# Shaping an antibody interface against HPr

The antibody Fv studied here covers a mostly helical surface of the bacterial phosphocarrier protein HPr. One helix presents arginine and lysine side chains, then runs into an acidic stretch and a loop. A second helix and the loop that follows it complete the site.

HPr sequence: MTAQNLFEKDLTIVNQRGLHARASAKMVKLVETFEADVQVSKDGQTVGGTSIMGLMMLAASPGCCIRVCVSGQEAQAALDAISELVESGFGETD

Starting design: VH: QITLKESGPTLVKPTQTLTLTCTFSGFSRSTTGRADSWIRQPPGKALEWLALIYRNGPKDNNPSLKSRLTVTKDTSKNQVVLTMTNMDPVDTATYYCARQKYMQGPEYWGQGTLVTVSS VL: DIQMTQSPSSLSTSVGDRVTITCRASQGIYKYLAWYQQKPGKAPKLLIYEASKLQSGVASRFSGSGSGTDFTFTISSLQPEDVATYFCQQLDDYPLTFGQGTKLEIK

A model of the two together, with the target as the first chain:
């Protein structure tokens, strides 16, 4: 089945601690505000954007690239918001 | 324009359970990317954040009140419900419900309801 | 918990004056800070989000600045309708704590 309205973007982790517990929780909470399906991939592993444990298991550190794939009724808005969060370093000063 | 309204008892005895309902009306698509929260303000004192519930169900409660708070939502009724057990006179406050964008704070607030806890 | 300390606790000034209120966080919160106005008997109104972004429909005389731990809220020229209590809130980590407020009055 080919997904319609699938949006995806490669994002670079910029905060010192990467996708640790607090950063992963921020992403999950953000994703939960949208009517959208979010998948996050790194190095051949794919996890759901609503799984804190899944995001942490990607072990994304500074400089790592993650791929975010979003589908659903609010997919573009969700991807835009996720991009801003990641690019800001999850609000962490290093 | 979205409107929020808190409803429930205005007088509660110590040890009783408080249940407050926030009803949303005038819903619009501009609520995309939002979560719903409960905040209280004791008379003459600072605002205190109580809880936040996300569109897809996850909740966050103030850790100092975590064992006493339950937040649920009923999307079919456009309602968010706060339950707070073992009420005490120090819980006397105006209770607000609100809707906010992620990390940006409450954009829409209810008018608030004063809940007095006394015997 | 992240504590938010506002200064001053109250302020009395004249119409047309520049008003400055500060908020200090007990740890870095980047720019995840909001400013609210609360008039007597009413619910709070969001004025500024992400430290410096003006909420839609809010007068341009209101502004905010800062990042990290030190934040400033400014009214460039005080108007009679600005009599209210102003407070900040951090949105970086739970619980999402508020400052104690600054009561603004006109002389």
């Amino acid at each position: 089945m080919t997904a319609q309205n699938l949006f995806e973007k490669d994002l670079t982790i910029v905060n010192q601690r990467g996708l640790h517990a607090r950063a992963s929780a921020k992403m999950v909470k953000l994703v939960e505000t949208f009517e959208a399906d979010v998948q996050v991939s790194k190095d051949g592993q794919t996890v759901g954007g609503t799984s804190i444990m899944g995001l942490m298991m990607l072990a994304a550190s500074p400089g790592c690239c993650i791929r975010v794939c979003v589908s659903g009724q609010e997919a573009q808005a969700a991807l835009d918001a996720i991009s801003e969060l990641v690019e800001s370093g999850f609000g962490e000063t290093d | 324009q979205i409107t929020l309204k808190e409803s429930g008892p205005t007088l509660v005895k110590p040890t009783q359970t408080l249940t407050l309902t926030c009803t949303f009306s005038g819903f619009s698509r501009s609520t995309t990317g939002r979560a719903d929260s409960w905040i209280r303000q004791p008379p003459g004192k600072a605002l205190e954040w109580l809880a936040l519930i996300y569109r897809n169900g996850p909740k966050d409660n103030n850790p100092s009140l975590k064992s006493r708070l339950t937040v649920t939502k009923d999307t079919s009724k456009n309602q968010v419900v706060l339950t707070m057990t073992n009420m005490d006179p120090v819980d006397t406050a105006t209770y607000y419900c609100a809707r906010q964008k992620y990390m940006q704070g409450p954009e829409y607030w209810g008018q608030g309801t004063l809940v007095t806890v006394s015997s | 918990d992240i504590q938010m300390t506002q200064s001053p606790s109250s302020l009395s000034t004249s119409v047309g004056d520049r008003v400055t209120i500060t908020c200090r966080a007990s740890q870095g919160i980047y720019k995840y800070l909001a400013w609210y106005q609360q008039k007597p008997g009413k619910a709070p109104k969001l004025l500024i989000y992400e430290a410096s972004k003006l909420q839609s429909g809010v007068a341009s005389r209101f502004s905010g600045s800062g990042s990290g731990t030190d934040f400033t809220f400014t009214i460039s020229s005080l108007q009679p309708e600005d009599v209210a209590t102003y407070f900040c809130q951090q949105l970086d980590d739970y619980p999402l704590t508020f400052g104690q407020g600054t009561k603004l009055e006109i002389k």

Every structure and effect on binding described here comes from computation, not experiment. Residues are numbered sequentially along each chain. Antibody residues carry the label VH or VL, and unlabelled residues belong to HPr. Each step makes one substitution in the working design, the best variant so far, and is judged against it.

## 1. VH N56R

VH Asn56, in CDR-H2, hydrogen-bonds to Glu32. With arginine in its place, binding would probably be greatly improved, and VH N56R enters the working design.

The arginine forms salt bridges with Glu32 and Asp37, lies against Glu32 and Phe34, and hydrogen-bonds to the backbone of Ala36. Its own backbone pairs with that of Glu32. A long, positive side chain seems to suit this acidic patch, enough to outweigh a lost salt bridge between VL Lys53 and Glu84.

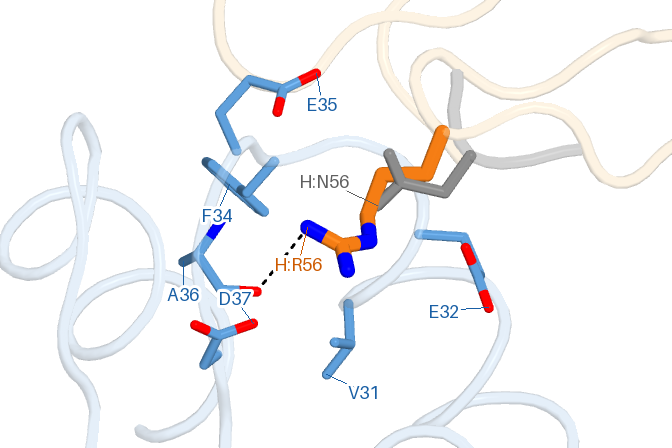
VH N56R beside Glu32, Phe34, Ala36 and Asp37, with the old side chain gray, the new one orange and HPr residues blue. Each close-up shows one of several predicted models, with close polar atoms joined by dashes; the text follows the consensus of the predictions, so the two can differ.

## 2. VH P58G

VH Pro58, in the same loop, rests against Glu32. The complex bearing glycine here is likely tighter, so the substitution is kept.

The glycine backbone hydrogen-bonds to Glu32. Proline has no amide hydrogen and restricts the chain, so removing it may free the loop to make this bond.

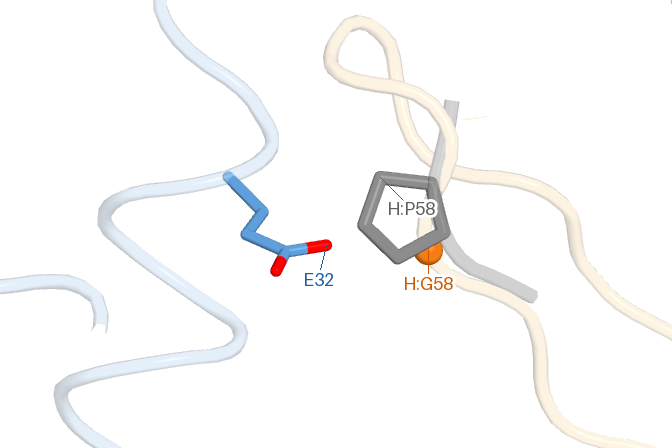
VH P58G beside Glu32.

## 3. VL D92Y

VL Asp92, in CDR-L3, forms salt bridges with Arg22 and Lys26. The tyrosine variant is predicted to bind worse, and aspartate stays.

Tyrosine contacts Lys26 and Gly91 and makes a hydrogen bond with each, but both salt bridges disappear. Its added surface apparently cannot replace a negative charge between two basic residues.

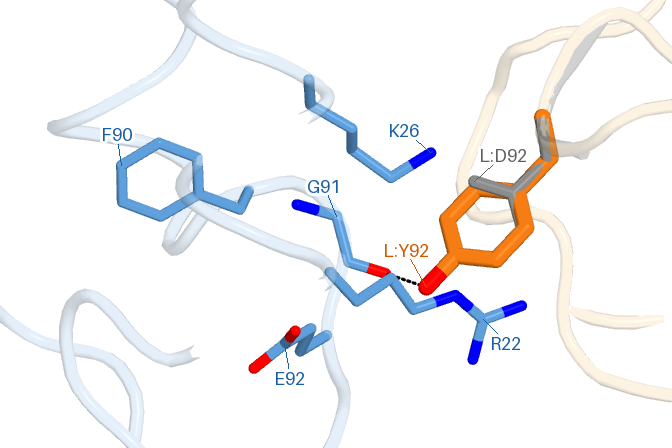
VL D92Y with Arg22, Lys26 and Gly91.

## 4. VH R34Y

VH Arg34, in CDR-H1, shares a backbone hydrogen bond with Thr33. The prediction for tyrosine is enhanced binding, and VH R34Y joins the working design.

The backbone bond is unchanged, while VH Arg56 gains a salt bridge with Glu35. Tyrosine adds no contact of its own, so the benefit may be indirect, perhaps through the way neighbouring loops settle.

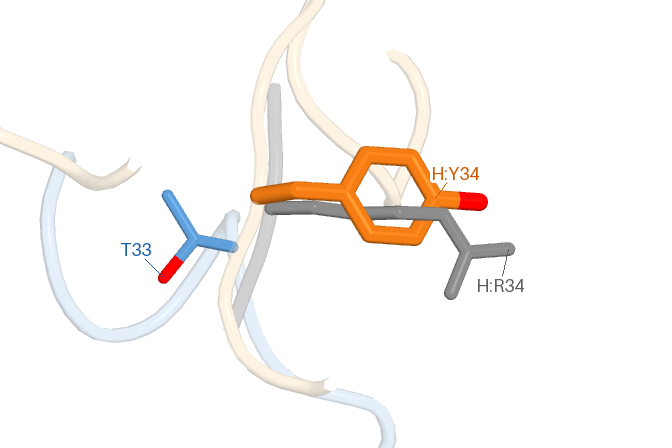
VH R34Y beside Thr33.

## 5. VH G58S

VH Gly58 reaches Glu32 through its backbone. With serine, modelled affinity stays about where it was, and the working design retains glycine.

Serine also hydrogen-bonds to Glu32, although VH Arg56 loses its bonds to Glu35 and the Phe34 backbone. Together with step 2, this suggests that the position needs a small residue able to bond to Glu32, rather than glycine specifically.

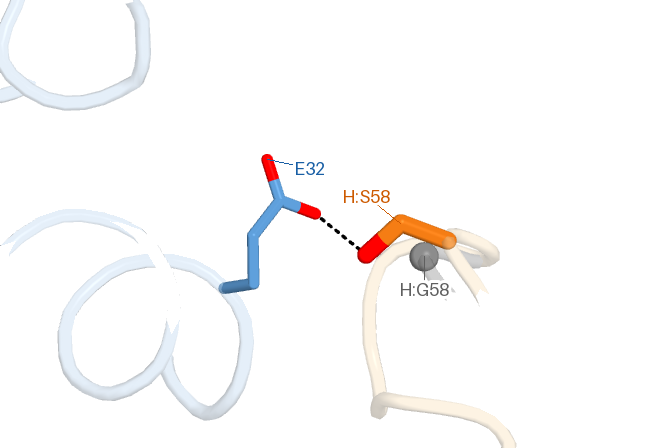
VH G58S beside Glu32.

## 6. VH R55D

VH Arg55, in CDR-H2, forms salt bridges with Glu35 and Glu74, lies along Thr33, Phe34 and Glu35, and pairs backbones with Glu32. What aspartate produces is much weaker predicted binding, so arginine remains.

The variant yields no reliable model of the complex, leaving its contacts unknown. A reasonable inference is that reversing the charge turns attraction to two glutamates into repulsion.

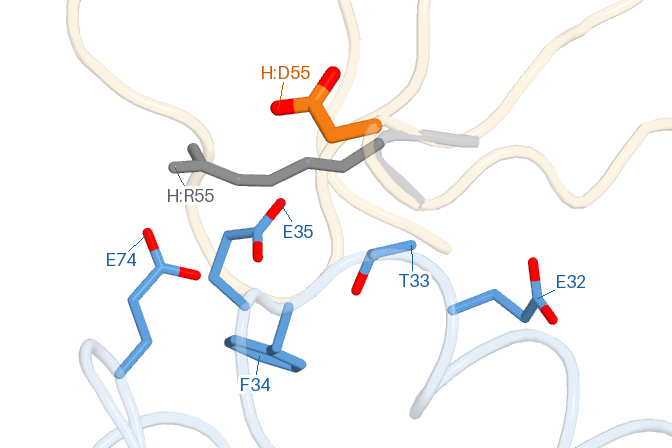
VH R55D, laid onto the working design's pose, with Glu32, Thr33, Phe34, Glu35 and Glu74.

## 7. VH M103Y

VH Met103, in CDR-H3, only grazes Leu85. If it became tyrosine, binding would probably be severely compromised. Methionine is retained.

The ring makes fuller contact with Leu85, but VH Arg56 loses its bonds to Glu35 and the Phe34 backbone. A rigid, bulky group may shift the interface where flexible methionine fits easily.

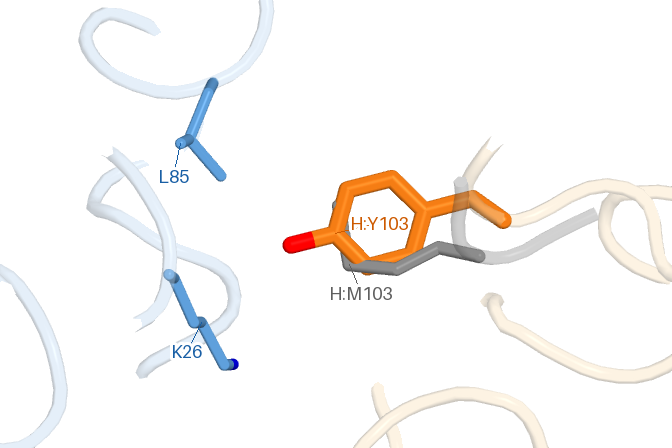
VH M103Y with Lys26 and Leu85.

## 8. VL Y32Q

VL Tyr32, in CDR-L1, sits against Gly91. The complex with glutamine is likely looser, and the substitution is dropped.

Glutamine scarcely reaches Gly91. VH Thr32 and VL Tyr30 gain contacts, but VH Tyr34, VH Arg55 and VH Arg56 each lose a polar one. Glycine leaves its backbone exposed, and a flat ring probably covers it better than a flexible amide does.

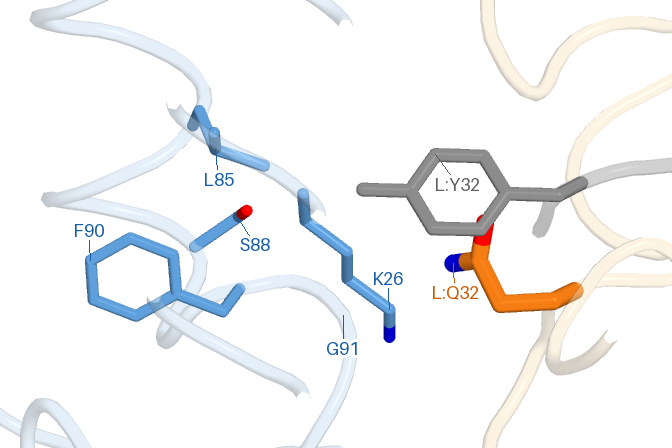
VL Y32Q with Lys26, Ser88 and Gly91.

## 9. VH Y102D

VH Tyr102, in CDR-H3, lies across Lys26, Lys29 and Leu30. The aspartate variant is computed to bind far worse, so tyrosine stays.

Aspartate keeps only the Leu30 contact and forms no salt bridge with either lysine. VH Tyr34 and VH Arg55 also lose bonds. Lysine has a long hydrocarbon stem, and this position seems to face those stems, which would favor a ring over an opposite charge.

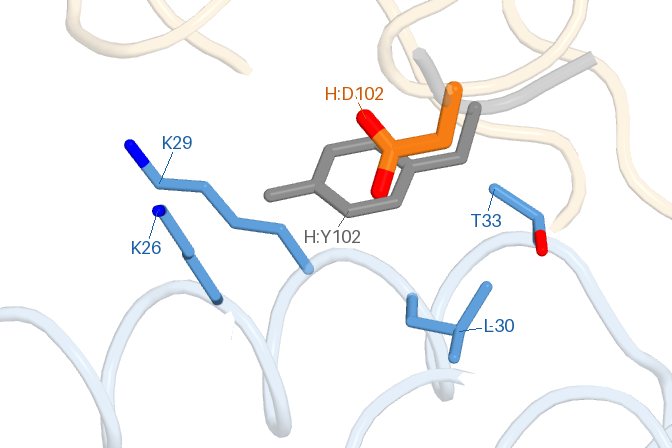
VH Y102D with Lys26, Lys29 and Leu30.

## 10. VH Y54W

VH Tyr54, in CDR-H2, nestles against Lys29, Glu32 and Thr33. The prediction for tryptophan is sharply reduced binding, and the working design is unchanged.

Tryptophan touches the same three residues, but VH Arg55 and VH Gly58 lose hydrogen bonds to Glu32, and VH Arg56 loses its salt bridge with Glu35. The larger ring probably nudges the rest of the loop out of position.

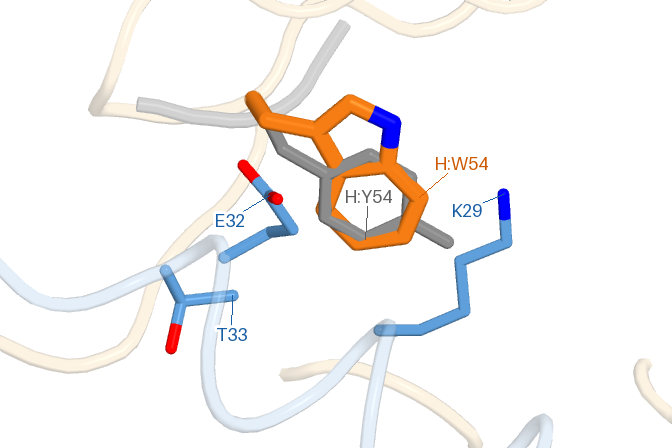
VH Y54W with Lys29, Glu32 and Thr33.

## 11. VL D92G

In the working design, VL Asp92 has a backbone hydrogen bond to Arg22 as well as its salt bridges with Arg22 and Lys26. With glycine, expected affinity falls steeply, and aspartate is kept.

Only the backbone bond survives at this position. Since a large neutral residue and a tiny one both fare worse, the charge is probably what matters. Tyrosine's extra contacts may explain its milder penalty in step 3.

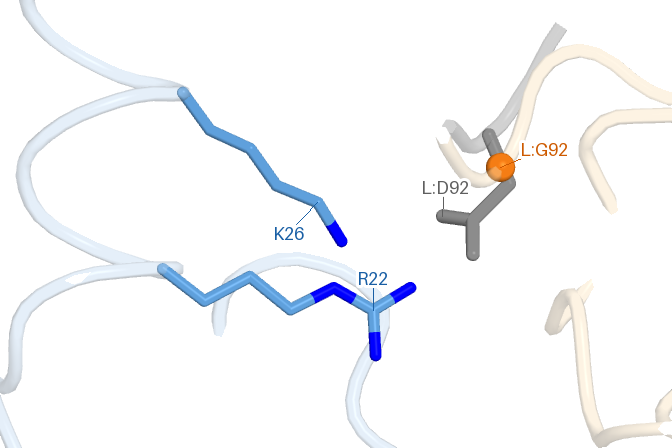
VL D92G with Arg22 and Lys26.

## 12. VH Y34N

VH Tyr34 meets HPr through its backbone bond to Thr33. What asparagine produces is weaker predicted binding, so tyrosine carries forward.

The backbone bond persists, while VL Asp93 loses its close fit against Arg22. Arginine, tyrosine and asparagine all make the same bond here, so direct contacts do not explain the preference for tyrosine.

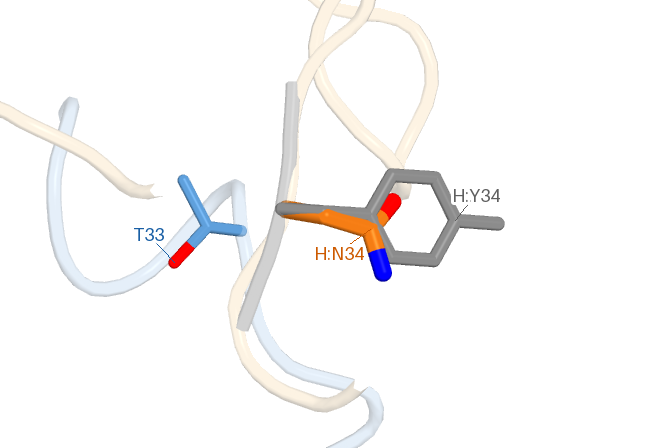
VH Y34N beside Thr33.

## 13. VH D60S

VH Asp60, in CDR-H2, forms a salt bridge with Lys29. If serine replaced it, binding would probably be badly compromised. Aspartate remains.

Serine makes no lasting contact with HPr, and the salt bridges from VH Arg56 to Glu35 and VL Asp93 to Arg22 also vanish. The pairing with Lys29 may help anchor the whole Fv, a job for which serine lacks the reach and charge.

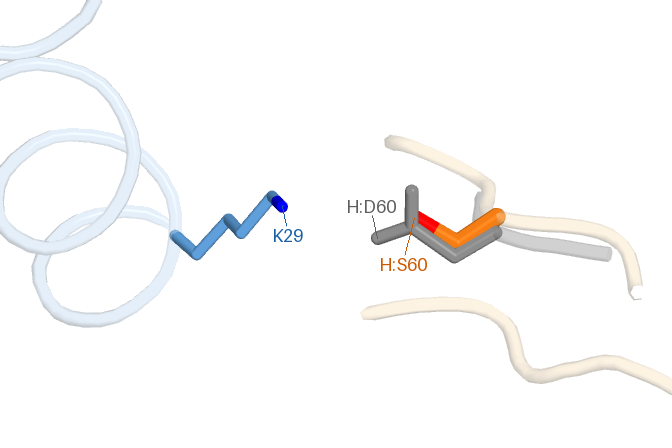
VH D60S beside Lys29.

## 14. VL K31H

VL Lys31, in CDR-L1, forms a salt bridge with Glu84. The complex bearing histidine is likely looser, so lysine stays.

Histidine leans on Gly91 instead. Some packing is gained elsewhere, but several VH polar contacts are lost. Shorter and mostly uncharged, histidine is presumably a poorer partner for Glu84, which also lies near the negative VL Glu50.

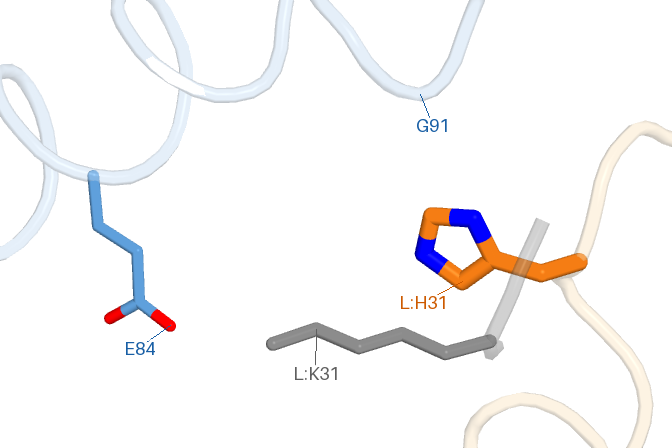
VL K31H with Glu84 and Gly91.

## 15. VH G33R

VH Gly33, in CDR-H1, lightly brushes Thr33, Phe34 and Glu74. The arginine variant is predicted to bind worse, and glycine is retained.

Arginine contacts Leu30 and Phe34, pairs backbones with Thr33 and forms a salt bridge with Glu84. However, VL Lys31 loses its own bridge to that glutamate. The substitution may simply trade one charge pair for another while paying to accommodate a large side chain.

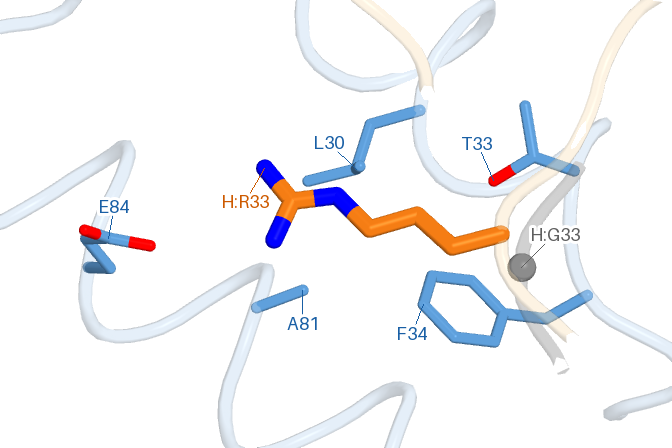
VH G33R with Leu30, Thr33, Phe34 and Glu84.

## 16. VL Y32N

VL Tyr32 still rests on Gly91. The prediction for asparagine is reduced binding, so tyrosine stays.

Asparagine hydrogen-bonds to the Gly91 backbone, but the same VH polar contacts are lost as in step 8. Both amides fall short of tyrosine, suggesting that ring packing is worth more here than one hydrogen bond.

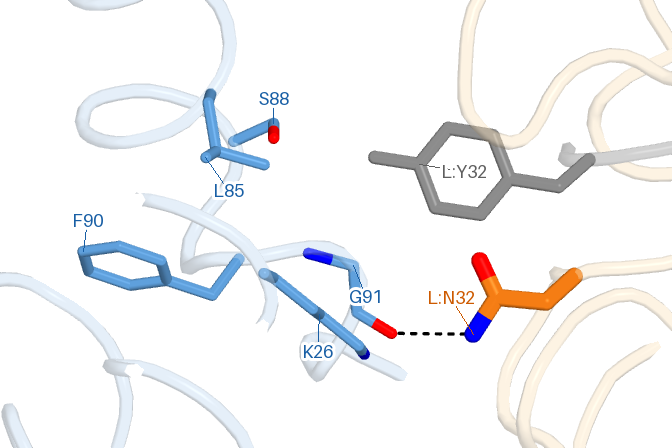
VL Y32N with Lys26, Ser88 and Gly91.

## What HPr wants from a binder

The best design of the series combines VH N56R, VH P58G and VH R34Y. It is predicted to bind far better than the start, with a confidently modelled interface.

Final design: VH: QITLKESGPTLVKPTQTLTLTCTFSGFSRSTTGYADSWIRQPPGKALEWLALIYRRGGKDNNPSLKSRLTVTKDTSKNQVVLTMTNMDPVDTATYYCARQKYMQGPEYWGQGTLVTVSS VL: DIQMTQSPSSLSTSVGDRVTITCRASQGIYKYLAWYQQKPGKAPKLLIYEASKLQSGVASRFSGSGSGTDFTFTISSLQPEDVATYFCQQLDDYPLTFGQGTKLEIK

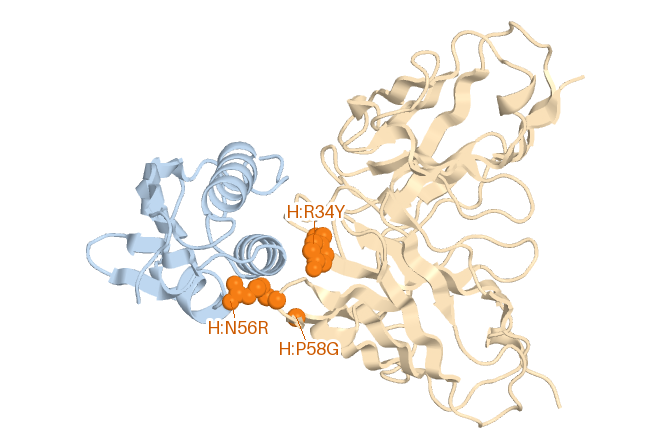
The whole final complex, with HPr pale blue, the Fv pale orange and side chains that differ from the start as orange spheres.

The predictions favor matching charges patch by patch. Arginines at VH 55 and VH 56 serve the acidic region around Glu32, Glu35 and Glu74, and VL Lys31 answers Glu84. On the basic side, VH Asp60 pairs with Lys29, and VL Asp92 with Arg22 and Lys26.

They also favor tyrosines at VH 54 and VH 102 against the helix, at VL 32 against Gly91 and, for less clear reasons, at VH 34. At VH 58, glycine or serine allows a bond to Glu32 that proline does not make.

The changes to avoid are removing or reversing the paired charges, exchanging the tyrosines for smaller polar residues, and adding bulk at VH 33, VH 54 or VH 103. In these models, a new local contact can come at the cost of established ones elsewhere, so each substitution is best judged across the whole interface.